# Fitting a minibinder to the helical face of a CZB domain

A single phenylalanine stands out among the charged, polar and aliphatic residues of this binding site. The target was a CZB domain-containing protein from an unclassified Psychrobacter, possibly just one domain of it, and the binder was a 67-residue minibinder.

Target sequence: MSNFNFTDALKIHADWKFKLRDAIADHAQLDDKKIAKDDQCVLGKWLHDPETKAAYGNLENFQECIKAHARFHLAASEVARYINMENYDHATDLLKSGTEYATASSEVGLAIHELRKEVQS

Starting binder: SRESALELFEELESIYNPDSPAAKKIYEEYKKILETGEESVIDIFDKFDEKLFEAALKERDEFSIYN

Modelled complex:
Amino acid sequence: MSNFNFTDALKIHADWKFKLRDAIADHAQLDDKKIAKDDQCVLGKWLHDPETKAAYGNLENFQECIKAHARFHLAASEVARYINMENYDHATDLLKSGTEYATASSEVGLAIHELRKEVQS
Amino acid sequence: SRESALELFEELESIYNPDSPAAKKIYEEYKKILETGEESVIDIFDKFDEKLFEAALKERDEFSIYN
Repeated sequence: MSNFNFTDALKIHADWKFKLRDAIADHAQLDDKKIAKDDQCVLGKWLHDPETKAAYGNLENFQECIKAHARFHLAASEVARYINMENYDHATDLLKSGTEYATASSEVGLAIHELRKEVQS
Repeated sequence: SRESALELFEELESIYNPDSPAAKKIYEEYKKILETGEESVIDIFDKFDEKLFEAALKERDEFSIYN
């Protein structure tokens, strides 16, 4: 089984908030429909890989990771949608503590960490 | 689990703000809250992440302003 880099997955998902905040500050346009896809990033490709599912698909933490990761991509795409509409105040609000984005982001981080312990221990 | 959360908090501090005194203070504050707090791990993590992110942005912006 090839080693998946869980630390890198954490870094990439943590980096999304910087990307979204930079897009707000720069008044950039984003591909919100691509962002919504949960199977294009490094973690998404690994989670949806049939070999990964065969090895770990029965683990509760794996199932929770897929759910949290999909929620995260949808939440990030919602922020991007408001950025694309030039509604930067609302996009900023959507990134605050207690939001869908924040909750999904926290759940992904914890899920990646817990899954790493089961896969690597 | 609170032990697992502490391990993640330490990793995130390194990811956001390597070698930052502000980040170390935030980590120590939230480590104490996690160890003694009544709040859920998710809620504490959310607040911790926000504090680390704000500190990282401030340090980045501070560099930009003075250079």

In the starting model, binder helix 1 lay mainly against target Leu10, Leu110 and His113, while helix 3 ran from Leu110 past the Ser97 loop to that phenylalanine, Phe18. All structures and effects described here were computed, not measured. Each variant added one binder mutation to the current lead and was compared with it.

## 1. L8R

L8R was predicted to be strongly deleterious. Binder Leu8, in helix 1, had nestled against target Leu10, Gly109, Leu110 and His113, but the variant could not be placed reliably on the target. Arginine probably brought a charge into a largely nonpolar patch that could not compensate for its lost water. Leu8 stayed.

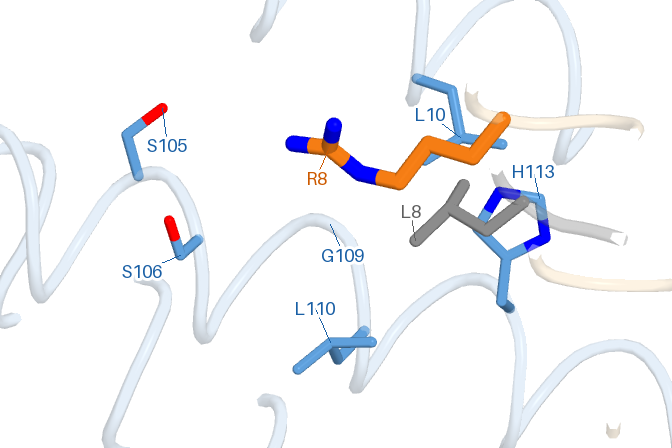
L8R near target Leu10, Gly109, Leu110 and His113, with the old side chain gray, the new one orange and target residues blue, as in all close-ups. In every panel, a dashed line is a polar contact in that particular model; the description keeps to bonds found in a majority of the models.

## 2. R60K

The predicted effect of R60K was negative. Arg60, in helix 3, had formed a salt bridge with target Asp22, and lysine left the binding mode uncertain. Since both are positive, arginine's longer reach or its broad guanidinium group may have mattered. The starting design remained the current lead.

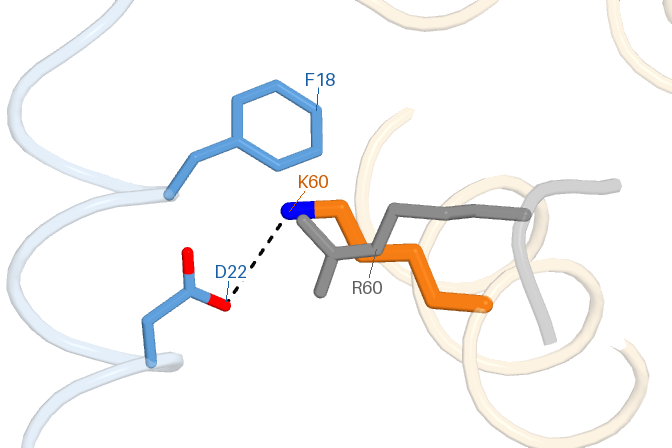
R60K beside target Phe18 and Asp22.

## 3. F45L

F45L was expected to enhance affinity, and this variant became the current lead. Phe45, in helix 3, had rested on target Ser106 and Leu110, whereas leucine touched only Ser106. Meanwhile, binder Asp46 gained a backbone hydrogen bond to Ser106. The smaller side chain may have let the helix settle more comfortably against the target.

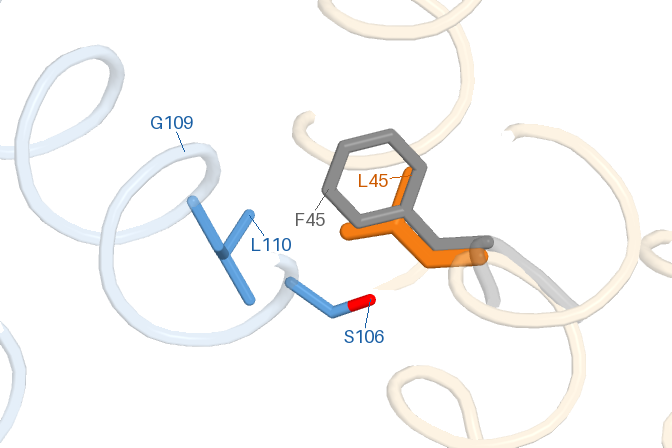
F45L with target Ser106, Gly109 and Leu110.

## 4. I42T

The calculation disfavored I42T, so isoleucine was kept. Ile42, in helix 3, had packed against target Ser106 and Glu107, while threonine merely grazed Ser106 and Leu110. Binder Leu45 picked up contact with Leu110, but the Asp46 backbone bond to Ser106 disappeared. Threonine is branched like isoleucine but smaller and more polar, and apparently filled the space less well.

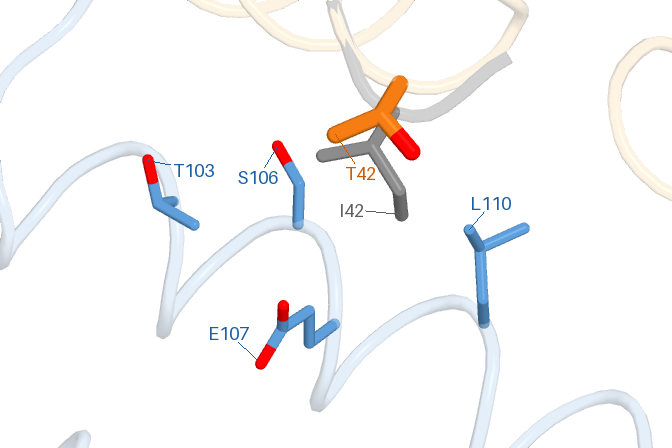
I42T among target Thr103, Ser106, Glu107 and Leu110.

## 5. F53I

F53I was expected to reduce affinity and was dropped. Isoleucine met the same target residues as Phe53: Lys17, Phe18 and Arg21. Further back along helix 3, however, Asp46 lost its backbone bond to target Ser106, and Glu50 lost both packing and hydrogen bonding with target Ser97. A flat ring probably supported the helix better against Phe18 and the two long basic side chains.

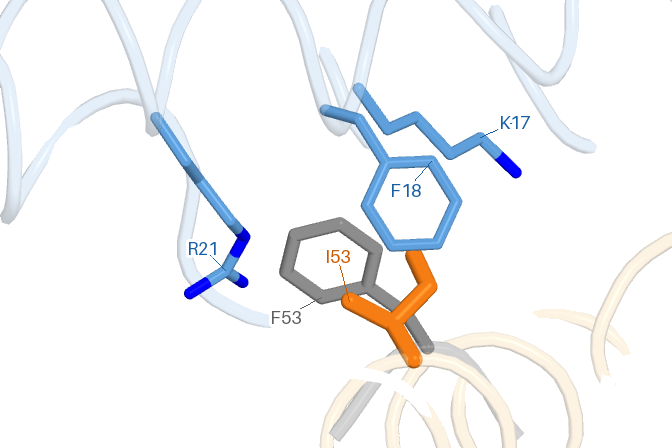
F53I facing target Lys17, Phe18 and Arg21.

## 6. A5G

For A5G, the predicted effect was negative. Both alanine and glycine at this helix 1 position only brushed target Leu110, although binder Leu45 lost its packing on Ser106 in the variant. Direct contacts explained little; removing the side chain may have loosened the binder itself. The current lead was unchanged.

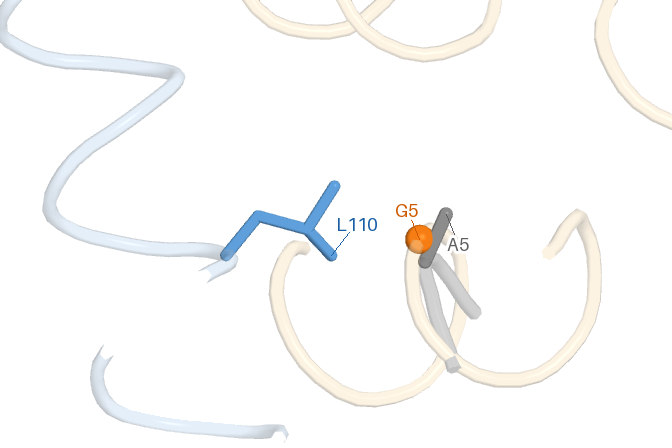
A5G near target Leu110.

## 7. D46V

D46V was predicted to be neutral and was not adopted. Asp46, in helix 3, had packed on target Ser97 and Ala102, bonded to the Gly98 backbone, and made its own backbone bond to Ser106. Valine kept only the packing. Binder Ile42 also lost contact with Ser106, and Glu50 its bond to the Ser97 backbone. These interactions seemed dispensable, or were offset by valine's nonpolar surface.

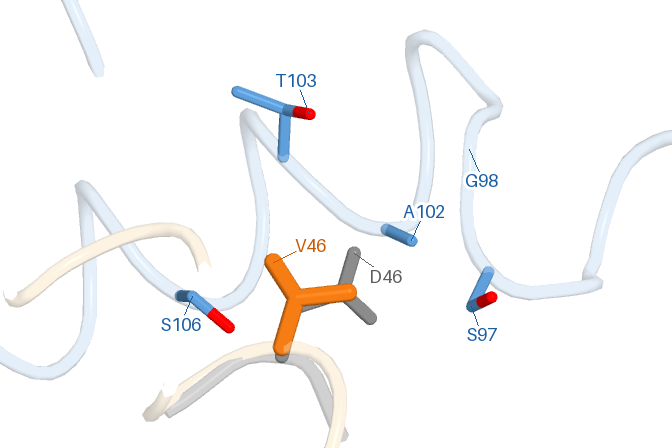
D46V with target Ser97, Gly98, Ala102, Thr103 and Ser106.

## 8. D46N

The calculation neither favored nor disfavored D46N. Asparagine gave up aspartate's contacts with target Ser97 and Gly98, stayed against Ala102, and hydrogen-bonded to Thr103 and Ser106. A negative charge thus appeared unnecessary here, though with nothing gained, Asp46 remained.

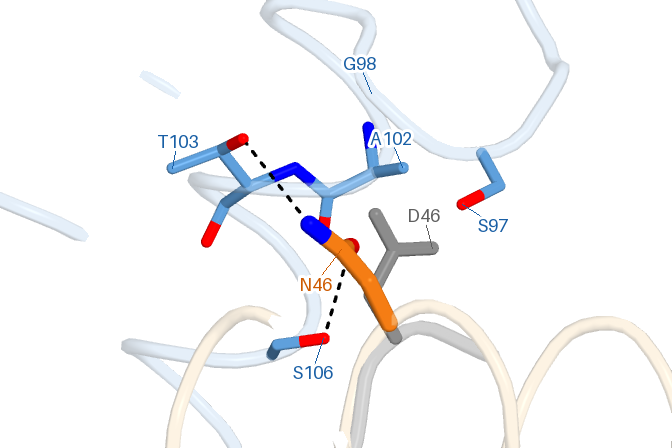
D46N beside target Ser97, Gly98, Ala102, Thr103 and Ser106.

## 9. E11K

E11K had a large negative predicted effect and was discarded. Glu11, in helix 1, had hydrogen-bonded to target Thr7, leaned on Leu10 and formed a salt bridge with Arg116. With lysine, no dependable arrangement of the complex emerged. Reversing the charge presumably turned attraction to Arg116 into repulsion.

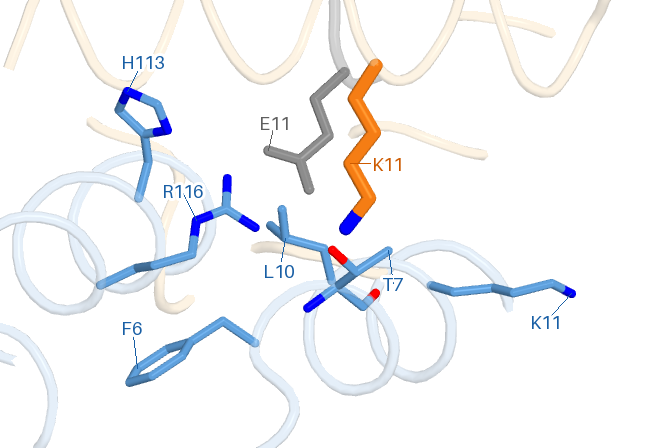
E11K, laid onto the earlier design's pose, with target Thr7, Leu10, Lys11 and Arg116.

## 10. D46E

D46E was expected to leave affinity about the same, and the current lead stood. Glutamate retained aspartate's bond to the target Gly98 backbone and its contact with Ala102. It exchanged the Ser97 and Ser106 interactions for packing and a hydrogen bond with Thr103. With valine and asparagine also tolerated, this spot beside the loop seemed to offer several equivalent arrangements.

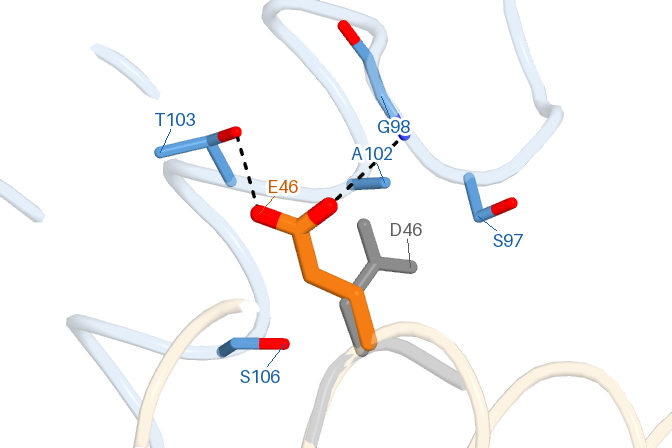
D46E near target Ser97, Gly98, Ala102, Thr103 and Ser106.

## 11. V41I

The predicted effect of V41I was neutral. In the current lead, Val41 of helix 3 only skimmed target Leu110, and isoleucine did the same. The extra carbon apparently found no useful surface to cover, and valine was retained.

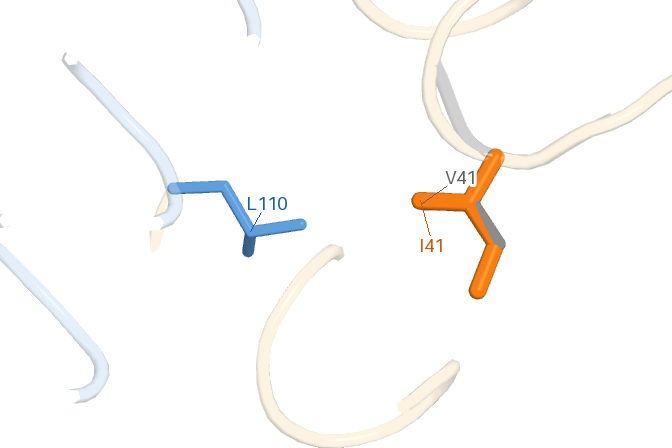
V41I next to target Leu110.

## 12. I42F

I42F was strongly disfavored by the calculation, and Ile42 stayed. Where isoleucine had fitted against target Ser106 and Glu107, phenylalanine left the binder without a well-defined placement. The rigid ring was probably too bulky. Together with the threonine variant, this suggested a space suited to a medium-sized aliphatic side chain.

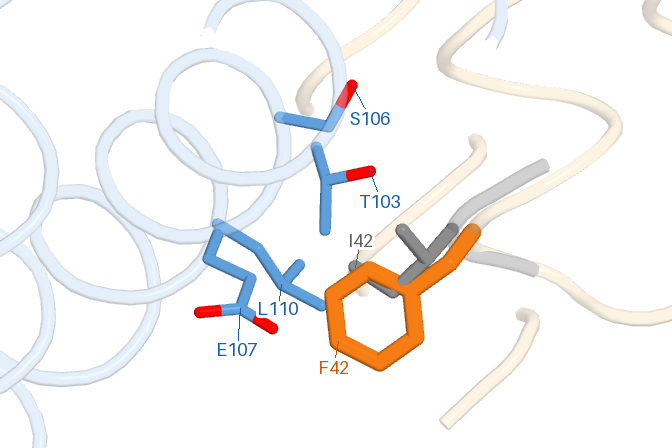
I42F among target Thr103, Ser106, Glu107 and Leu110.

## 13. L57R

L57R was predicted to be deleterious and was set aside. Leu57, in helix 3, had covered part of target Phe18. Arginine traded that contact for a salt bridge with Asp22, but also came close to the like-charged Arg21, and binder Glu50 lost its packing on Ser97. The new ion pair apparently could not pay for the repulsion and lost packing.

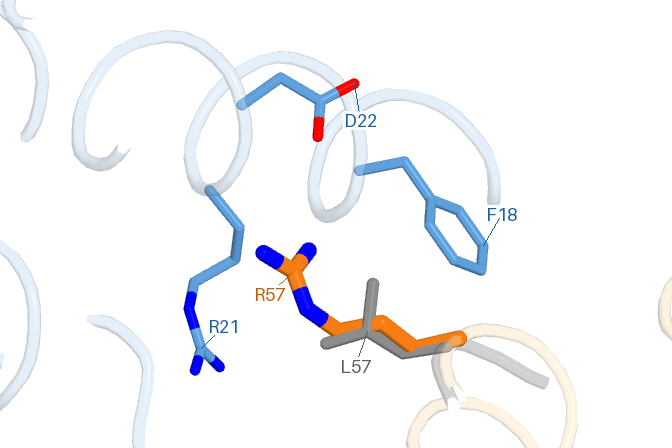
L57R with target Phe18, Arg21 and Asp22.

## 14. S4R

S4R was expected to reduce affinity sharply. Ser4, near the start of helix 1, had hydrogen-bonded to target Glu114 and Lys117, while the variant yielded no trustworthy model of the complex. Although arginine might have paired with Glu114, it was probably too large for this close approach, and its charge may have repelled Lys117. Serine was kept.

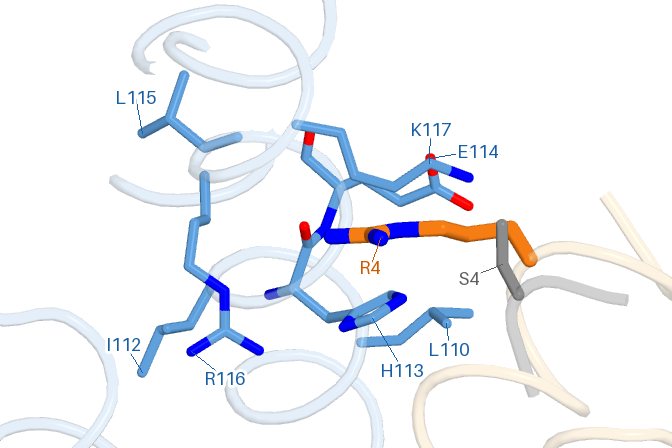
S4R, laid onto the earlier design's pose, near target His113, Glu114, Arg116 and Lys117.

## 15. D49Q

The predicted effect of D49Q was positive, and it joined F45L in the current lead. Asp49, in helix 3, had formed a salt bridge with target Lys17; glutamine instead hydrogen-bonded to Ser106. In helix 1, Ser4 gained a backbone bond to target His113, and Leu8 gained packing against it. The longer, uncharged side chain may have allowed both helices to seat better, outweighing the lost ion pair.

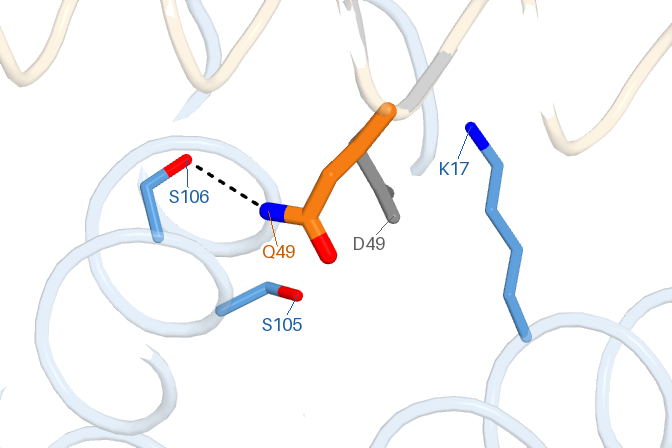
D49Q with target Lys17, Ser105 and Ser106.

## 16. A5G

On the updated lead, A5G was disfavored by the calculation, and alanine stayed. Ala5 now had no consistent target contact, and glycine made only glancing contact with Leu110. The newly gained interactions of binder Ser4 and Leu8 with target His113 both vanished. As before, the effect looked indirect, perhaps because a missing side chain left helix 1 less well supported.

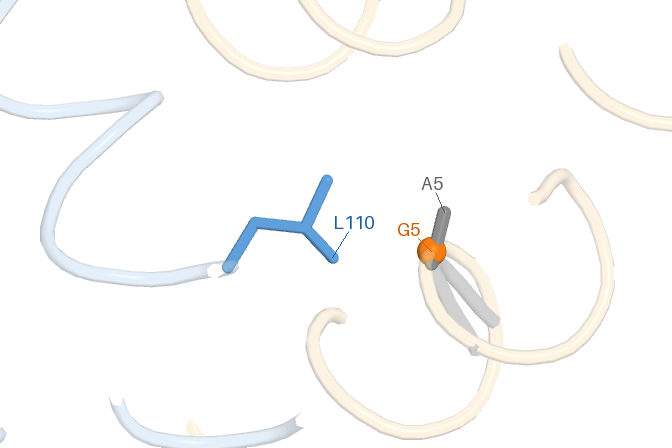
A5G beside target Leu110.

## 17. A5V

A5V was predicted to be beneficial and was carried forward. Neither alanine nor valine touched the target consistently, and the variant lost hydrogen bonds from binder Glu7 to target His113 and from binder Gln49 to target Ser106. The contacts therefore did not explain the gain. The order of glycine, alanine and valine suggested that some nonpolar bulk here helped support the binder's own structure.

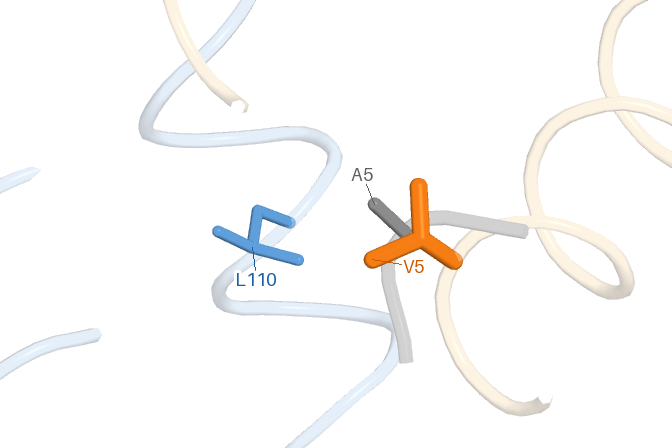
A5V near target Leu110.

## The final design

The best design combined F45L, D49Q and A5V. The calculation favored it over the start by a wide margin, and its interface was modelled with confidence.

Final binder: SRESVLELFEELESIYNPDSPAAKKIYEEYKKILETGEESVIDILDKFQEKLFEAALKERDEFSIYN

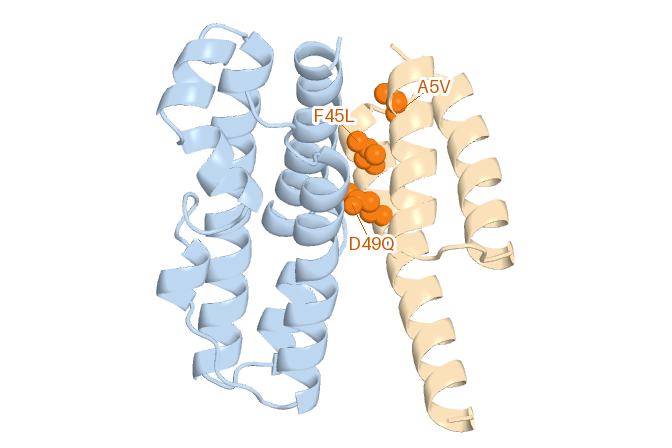
The whole final complex, with the target pale blue, the binder pale orange and side chains that differ from the start as orange spheres.

## What the predictions favor for this target

In helix 1, the predictions favored a small polar residue at position 4 near target His113 and Glu114, leucine at 8 against Leu10, Leu110 and His113, and an acid at 11 facing Arg116. A long basic residue at any of these was strongly disfavored. Binder Glu7, Ile15 and Tyr16 also made contacts in the final model but were never varied.

In helix 3, the calculation preferred isoleucine at 42 against target Ser106 and Glu107, over both threonine and phenylalanine. Around target Phe18, it favored an aromatic ring at 53, leucine rather than a positive charge at 57, and arginine rather than lysine at 60 to pair with Asp22. Positions 41 and 46 tolerated the replacements tried.

The predicted gains came from leucine at 45, glutamine at 49 and valine at 5, where glycine was best avoided. None of these was among the steady target contacts in the final model, so they may have acted by positioning the helices. Overall, the predictions favored preserving the nonpolar contacts and the salt bridges to Arg116 and Asp22, while adjusting side-chain size and charge around them.